# A helical minibinder against acetolactate synthase

The starting design was a 64-residue minibinder with three helices, set against acetolactate synthase from Roseobacteraceae, possibly a single domain of that protein. Helices 2 and 3 lay across the target's strands and adjoining loops. All structures and binding outcomes described here came from computation, and none was measured.

Target sequence: MKRLTRYKHARAESHARAIPERGAHLWVWGRAFVSAVLTLSSPAFAQSENLLPVPSGQPVHLSDVLLDNNPGELWVRFRFIAPKIGSTVGRIGYDVASADMEHLCQTLAVAYVAKYELDPARIVISLSDRSIEFGRSEPDATQFFEAYRLEQSQCIWEGL

Starting binder sequence: MERIREEVYRRMREFAERGEFDDANAEHIEYYFFRIFLKRVPKGDEAALMKIVKEAVEYYEKNR

This is the structural model for those sequences.
């Protein structure tokens, strides 16, 4: 409870830092730097998307990375789309999704934080069945999150 | 689940009355309440719990 009350100073930093998507799309932009001379004839970056391997095998792709200084310390939020958590057929439940989120933290999030020399107090992994705007409550979306503390390149589940 | 909904709304009202919504982003509040109630829902109802939490957050954000 009271931890939520102390974060009012963190508001200004969300979205202003969409840093990876802008100047640091090195893997995609490294290739796009070469291709940008020619054309965007590779709308192959169309979003069938950069699917990421997870233990369940469900389709997952990264949607956003946000630097959130709310609640007064840096939380780095990795927001993924995972349609099967909201599916009526073959639905991926919370227990399975939790294992997938831990995997994404330990693989993608750790590497990202190291690459951009971030020092987050928490890493948050979020799965949503559809694209949703950060900072709005969308009750019709199915969404799960987990928060981790990073210790020596390992994601430690915090529960809070 | 109706008992869970009633308790989520009751606690969220108390949270709002203390002014905590004014400085919180929605996902932070959603995660906090989800964790509080997670142990109280049957296995398999975790998505339903999150939906209830999101509905309550939406309600109190719109009625502030």
């Amino acid at each position: 409870m009271k931890r939520l009350t102390r974060y009012k100073h963190a508001r200004a930093e969300s979205h202003a830092r969409a840093i990876p998507e802008r100047g640091a799309h090195l893997w995609v932009w490294g290739r796009a730097f070469v291709s940008a001379v020619l054309t965007l004839s590779s709308p192959a970056f169309a979003q069938s998307e950069n699917l990421l391997p997870v233990p369940s095998g469900q389709p997952v792709h990264l949607s956003d990375v946000l630097l959130d200084n709310n609640p007064g310390e840096l939380w780095v939020r990795f927001r993924f789309i995972a349609p099967k958590i909201g599916s009526t057929v073959g639905r991926i439940g919370y227990d399975v999704a939790s294992a997938d989120m831990e995997h994404l933290c330990q693989t993608l999030a750790v590497a990202y934080v190291a690459k951009y020399e971030l020092d987050p107090a928490r890493i948050v992994i979020s799965l949503s069945d559809r694209s949703i705007e950060f900072g709005r409550s969308e009750p019709d979306a199915t969404q799960f999150f987990e928060a981790y503390r990073l210790e020596q390149s390992q994601c430690i589940w915090e529960g809070l | 689940m109706e008992r869970i909904r009633e308790e989520v709304y009751r606690r969220m009202r108390e949270f709002a009355e203390r002014g905590e919504f004014d400085d919180a982003n929605a996902e932070h509040i959603e995660y906090y309440f989800f964790r509080i109630f997670l142990k109280r829902v049957p296995k398999g109802d975790e998505a339903a719990l999150m939906k209830i939490v999101k509905e309550a957050v939406e309600y109190y954000e719109k009625n502030r």

Binder helix 2 ran from target Trp75, Arg77 and Arg79, past Phe145, to Tyr94. Helix 3 followed the target's loop around Ser137 and Pro139. A script chose the edits, all in the binder, and each candidate was compared with the parent, the best design up to that point.

## Helix 2 and the middle of helix 3

The first candidate had glutamine in place of Glu27, Tyr32 and Glu58, and its predicted binding was much weaker. In helix 2, Glu27 had formed salt bridges with target Arg77 and Arg79, and Tyr32 had touched target Leu4. Glu58, in helix 3, had rested against target Pro139. No reliable pose emerged. Removing the charge that faced the arginines was a plausible cause, although that edit was not tested alone.

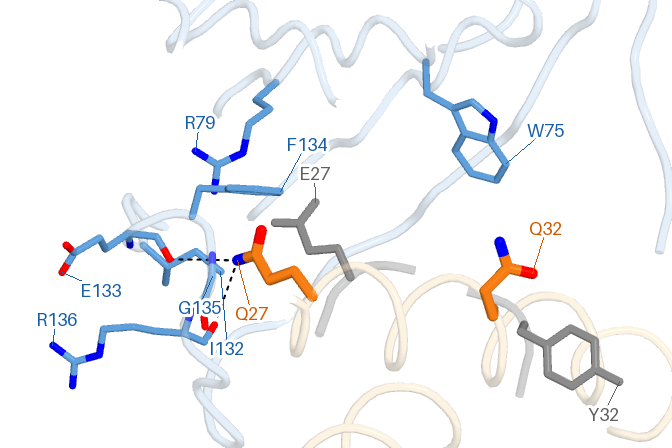
Glutamine at binder positions 27 and 32 near target Trp75, Arg79 and Phe134, with old side chains gray, new ones orange and target residues blue. Each close-up shows one of several predicted models, with close polar atoms joined by dashes; only those that persist from model to model count as bonds in the text.

Histidine in place of Lys54, with alanine in place of Glu58, was expected to reduce affinity sharply. Both sites lay in helix 3 against target Pro139, and Lys54 had also hydrogen-bonded to target Ser137 and Gln143. The shorter side chains may have covered this loop less well, but the candidate could not be placed with confidence.

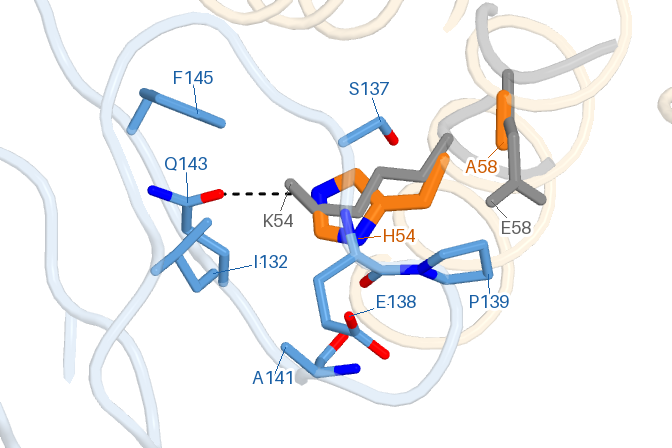
Histidine at 54 and alanine at 58, with target Ser137, Pro139 and Gln143.

Predicted binding was stronger with methionine in place of Tyr31, glutamine in place of Phe34 and histidine in place of Lys54, and this candidate became the parent. Tyr31 had hydrogen-bonded to target Glu146 and the Ala147 backbone. The flexible methionine gave up those bonds and settled against target Trp75, Val124 and Phe145, a hydrophobic patch. Further along helix 2, Phe34 had simply leaned on target Tyr94, whereas glutamine hydrogen-bonded to it and to the Phe145 backbone.

His54 kept the bonds to target Ser137 and Gln143 and added one to the Glu138 backbone. Histidine was therefore acceptable here in this combination, although no single edit could be credited.

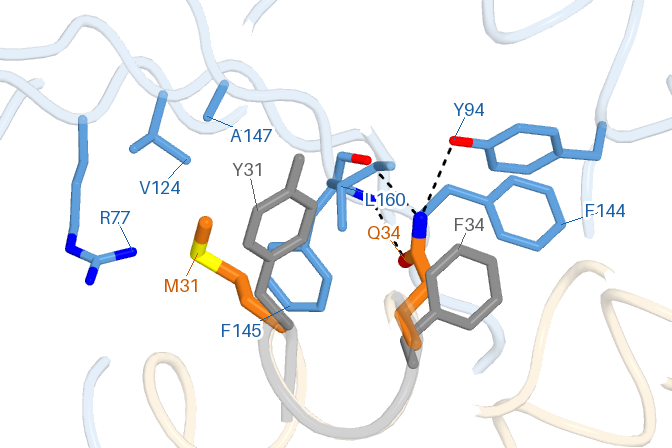
Methionine at 31 and glutamine at 34, with target Tyr94, Val124 and Phe145.

## Helix 2 and its flanking positions

Leucine in place of Asn25 and glutamine in place of His28 were expected to hurt binding badly. Asn25, in the loop before helix 2, had touched target Phe134. In this parent, His28 lay against target Trp75 and hydrogen-bonded to Asp68 and Arg77. The new pose was uncertain, but leucine had no polar group to offer this partly charged surface.

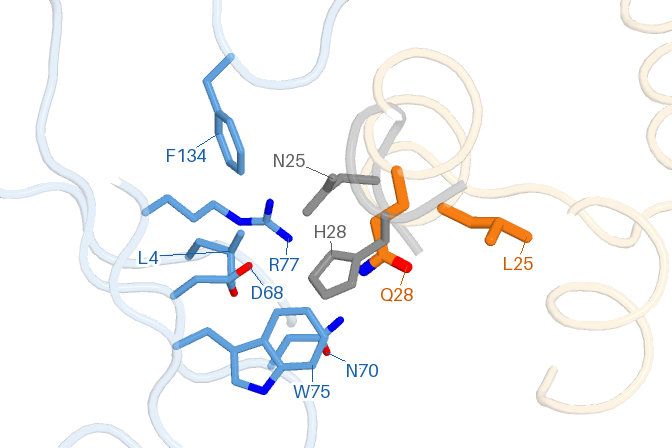
Leucine at 25 and glutamine at 28, with target Asp68, Trp75, Arg77 and Phe134.

With lysine in place of Arg35 and proline in place of Glu46, predicted binding was far weaker. Arg35 of helix 2 had contacted target Leu160. Glu46 had lain against target Tyr94 and Phe144, despite the like charge of nearby Asp95. No dependable pose was found. Proline removed that repulsion, but may have disturbed the start of helix 3.

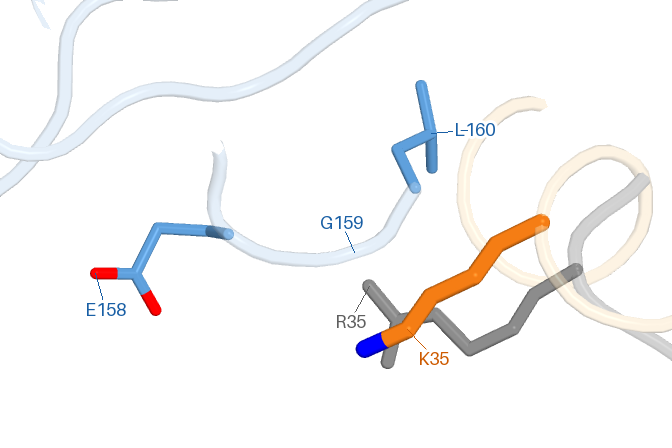
Lysine at 35, with target Glu158, Gly159 and Leu160.

A large loss of affinity was expected from isoleucine in place of His28 and tyrosine in place of Gln34, both in helix 2. The placement of this candidate was unresolved. Isoleucine could not reproduce the histidine's hydrogen bonds to target Asp68 and Arg77, and tyrosine may have fitted poorly where glutamine had bridged target Tyr94 and Phe145.

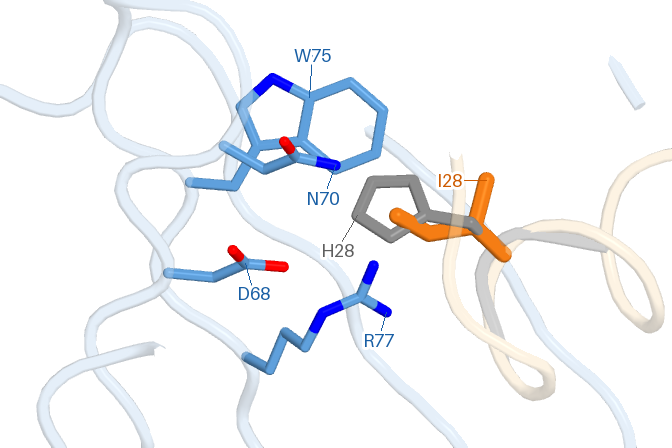
Isoleucine at 28, with target Asp68, Trp75 and Arg77.

Isoleucine in place of Asn25, together with tryptophan in place of Gln34, made predicted binding much weaker. Ile25 kept the contact with target Phe134 and added Gly135. Trp34 spread over target Tyr94, Phe144 and Phe145, retaining the bond to the Phe145 backbone but losing the one to Tyr94. Binder His28 also lost contact with target Trp75, and Glu30 with Phe145. The larger ring may thus have gained local contact at the expense of the rest of helix 2.

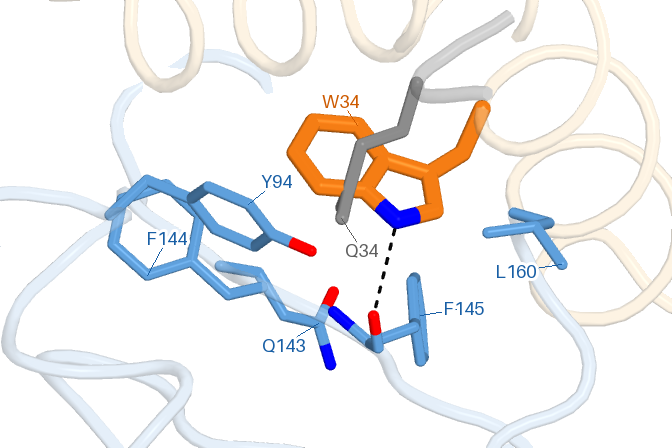
Tryptophan at 34, with target Tyr94, Phe144 and Phe145.

The next candidate carried serine in place of Asn25, lysine in place of Arg40 and lysine in place of His54, edits expected to hurt considerably. It had no trustworthy pose. Serine shortened the side chain beside target Phe134, while Arg40, in helix 2, had made no lasting target contact. Restoring the original lysine at 54 may have sacrificed the bond to the target's Glu138 backbone.

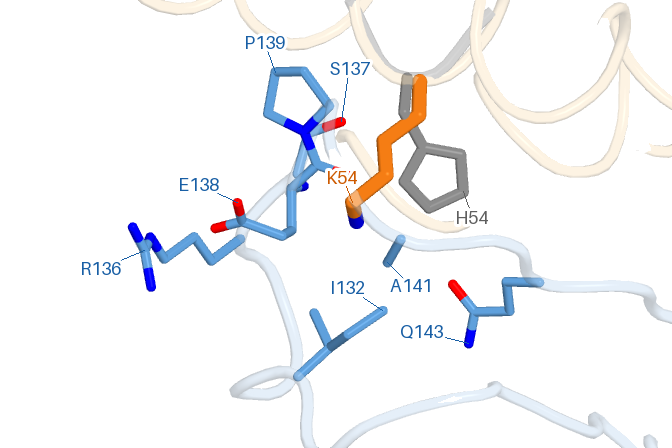
Lysine at 54, with target Ser137, Glu138 and Gln143.

## Contacts around target Tyr94, Pro139 and Trp75

Alanine in place of Leu38, leucine in place of Lys43 and alanine in place of Glu55 were expected to reduce affinity greatly. Leu38 of helix 2 had met target Tyr94, Lys43 in the following loop had paired with target Asp95, and Glu55 of helix 3 had touched target Pro139. The pose was undetermined, but each edit removed either bulk or charge from an existing contact.

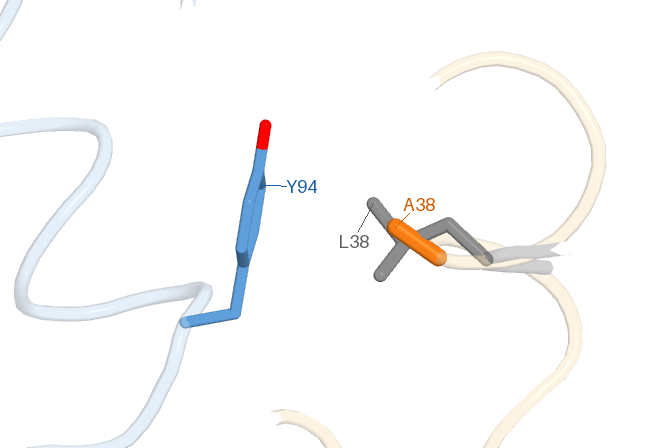
Alanine at 38, with target Tyr94.

Predicted binding was also much weaker with tyrosine in place of Glu55 and glutamine in place of Val57. These helix 3 residues had rested on target Pro139 and Ser137, respectively. Larger side chains might have crowded the loop, though no credible pose was available to show this.

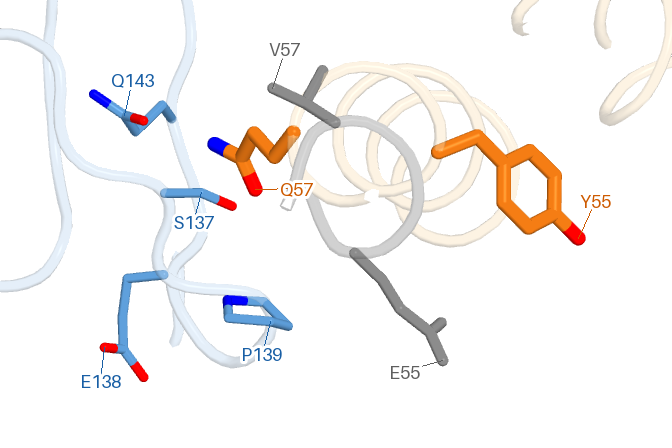
Tyrosine at 55 and glutamine at 57, with target Ser137 and Pro139.

Threonine in place of His28 and methionine in place of Leu38 were expected to enhance affinity, and both helix 2 edits were carried forward. Thr28 lost the hydrogen bond to target Asp68 but kept the Trp75 contact and the bond to Arg77. Met38 reached target Phe144 as well as Tyr94. Binder Asn25 gained a hydrogen bond to target Arg77, and Glu46 gained one to the Tyr94 backbone. A small polar residue at one end and a longer hydrophobic one at the other may have seated the helix better.

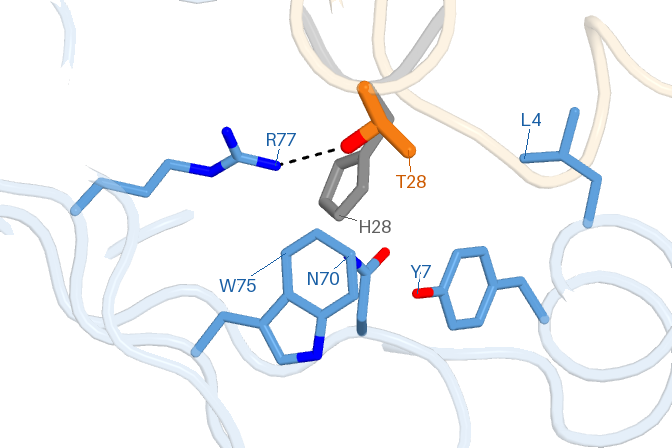
Threonine at 28, with target Trp75 and Arg77.

## The surface around target Phe145

Aspartate in place of Ala26, arginine in place of Met50 and methionine in place of Glu55 gave far weaker predicted binding. Early in helix 2, Ala26 had touched target Gly135. Asp26 formed a backbone hydrogen bond there and met Arg136 and Ser137. In helix 3, Met50 had covered target Phe144 and Phe145, but arginine only grazed Pro139, Ala141 and Thr142, and Met55 held no stable contact. The binder shifted, and Asn25 lost its bonds to target Asp68 and Arg77. A charged group probably suited the phenylalanines poorly.

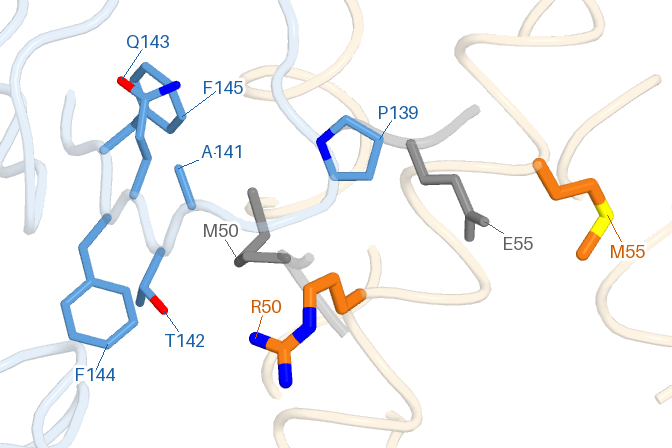
Arginine at 50 and methionine at 55, with target Pro139, Phe144 and Phe145.

Aspartate in place of Glu27 and lysine in place of Glu46 were expected to hurt severely, and the pose became uncertain. Glu27 had reached target Arg79 and Gln143, which the shorter aspartate may have been unable to do. Lysine at 46 looked complementary to target Asp95, but it replaced a residue that had contacted Tyr94 and Phe144.

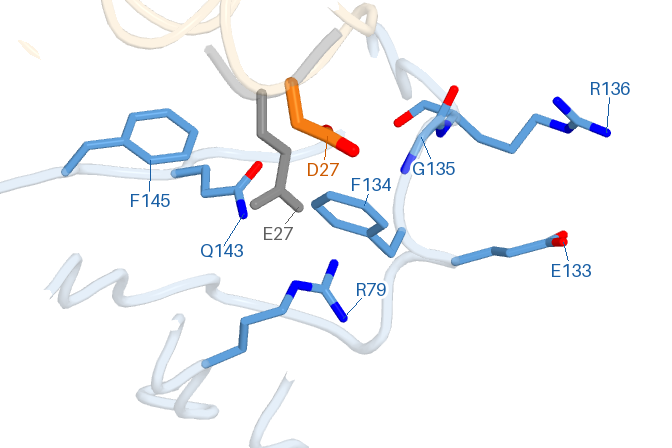
Aspartate at 27, with target Arg79, Gln143 and Phe145.

Much weaker binding was predicted for tryptophan in place of Gln34 with serine in place of Lys51. Gln34 had bonded to target Tyr94 and Phe145, and Lys51 of helix 3 had lain along target Asp140 and Ala141. No firm placement resulted. Both tryptophan candidates had now fared poorly, suggesting a preference for glutamine, though each carried another edit.

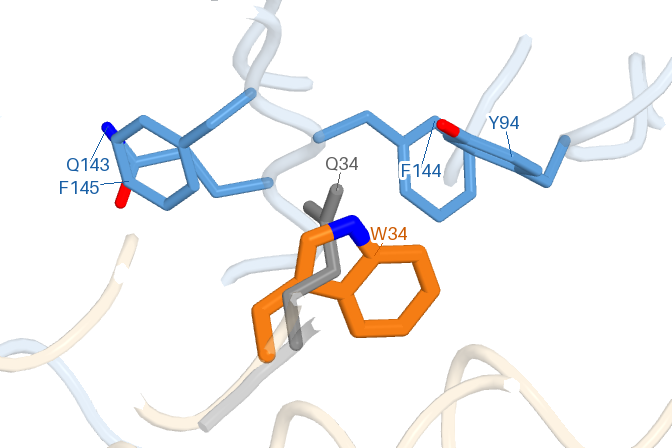
Tryptophan at 34, with target Tyr94, Phe144 and Phe145.

Leucine in place of Glu20 and tyrosine in place of Ala26 were expected to reduce affinity markedly. Glu20, in the loop before helix 2, had only brushed target Leu4 and Thr5. The binder adopted a different pose, with Leu20 on target Phe145 and Tyr26 making no persistent contact. The space beside target Gly135 may have been too tight for a ring.

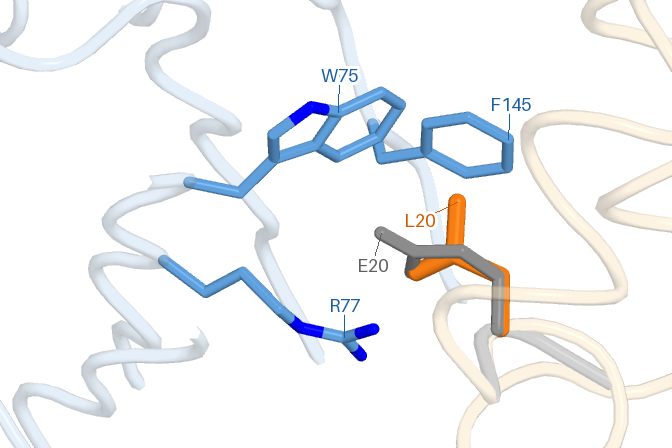
Leucine at 20, with target Trp75, Arg77 and Phe145.

With isoleucine in place of Thr28 and histidine in place of Arg35, predicted binding was much weaker and the pose unreliable. Isoleucine lacked the hydroxyl that had bonded to target Arg77. Histidine was probably too short to match Arg35, which had bonded to the target's Glu158 backbone and touched Gly159 and Leu160.

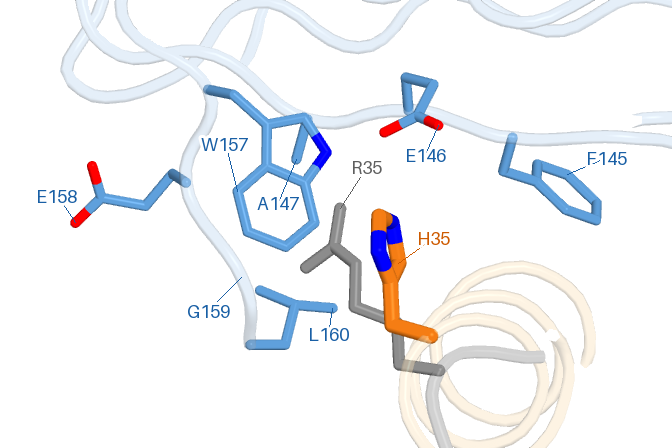
Histidine at 35, with target Glu158, Gly159 and Leu160.

## Helix 3 and the loop before it

Glutamate in place of Tyr59 and leucine in place of Glu61 were expected to help, and this candidate became the parent. Neither original residue, late in helix 3, had held a steady target contact. Glu59 still had none, and Leu61 merely grazed target Gly135, so the contacts did not explain the gain.

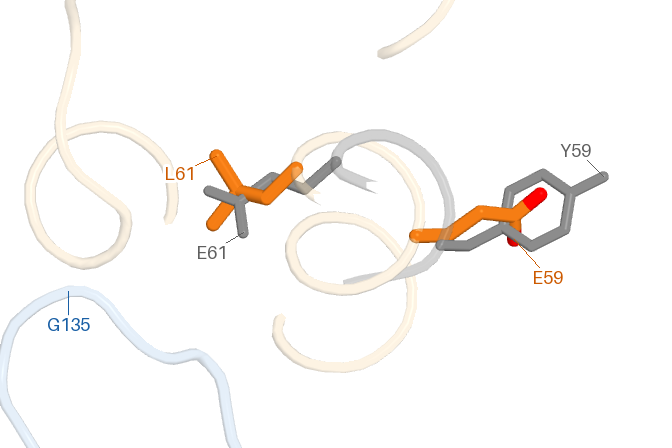
Glutamate at 59 and leucine at 61, with target Gly135.

Phenylalanine in place of Lys43 and arginine in place of Glu46 made predicted binding far weaker. The candidate lacked a convincing pose. Phenylalanine could not keep the salt bridge to target Asp95, and arginine, which might have supplied another, replaced the glutamate bonded to the target's Tyr94 backbone.

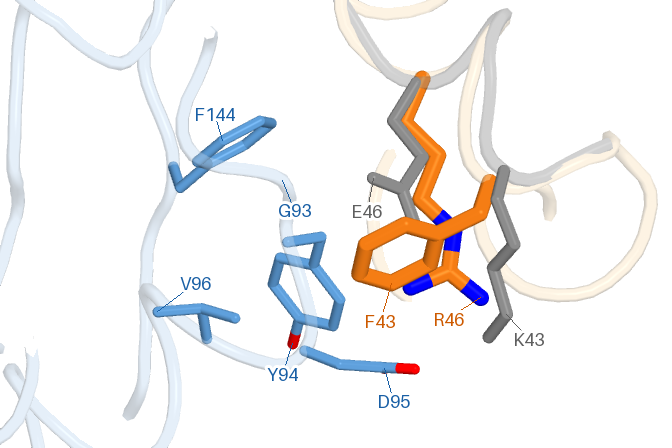
Phenylalanine at 43 and arginine at 46, with target Tyr94, Asp95 and Phe144.

Tryptophan in place of Glu30, asparagine in place of Glu46 and glutamine in place of Glu58 were expected to reduce affinity substantially. The binder moved to another pose. In helix 2, Glu30 had hydrogen-bonded to target Ser137, whereas Trp30 lay along Phe145, Glu146 and Ala147. Position 46 moved from target Tyr94 to Trp157, and position 58 from Pro139 to Thr142. Added bulk and the lost Ser137 bond may have contributed to the displacement.

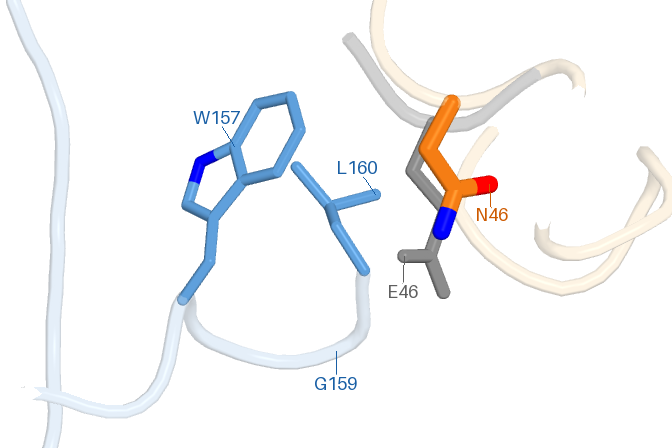
Asparagine at 46, with target Trp157, Gly159 and Leu160.

## The interface as a whole

The best design combined Thr28, Met31, Gln34, Met38, His54, Glu59 and Leu61. Its interface was modelled with confidence, and its predicted binding was much stronger than that of the starting design.

Final binder sequence: MERIREEVYRRMREFAERGEFDDANAETIEMYFQRIFMKRVPKGDEAALMKIVHEAVEEYLKNR

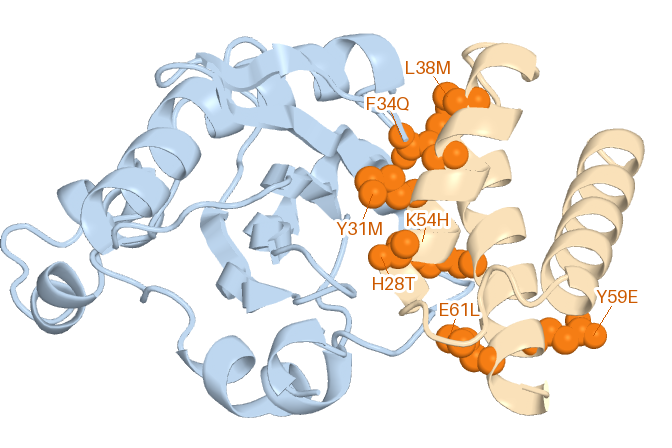
The final complex, with the target pale blue, the binder pale orange and side chains that differ from the start as orange spheres.

Because edits always came in groups, preferences at single positions remained inferences. The predictions favored flexible hydrophobic side chains over the target's aromatic surface: binder Met31 against Trp75, Val124 and Phe145, Met38 against Tyr94 and Phe144, and Met50 against Phe144 and Phe145.

Around that core, they favored polar groups with the right reach. Binder Asn25 and Thr28 bonded to target Arg77, Glu27 paired with Arg79, and Lys43 paired with Asp95. Gln34 bridged target Tyr94 and the Phe145 backbone, while Glu30 and His54 held the target's loop at Ser137 and Glu138.

The predictions argued against bulky rings at binder positions 26, 30 and 34, purely hydrophobic residues at 25, 28 and 43, a charge at 50, and shortening or neutralizing Glu27. They also favored keeping Arg35, Glu55, Glu58 and Glu46, the last despite its like-charged neighbor, target Asp95.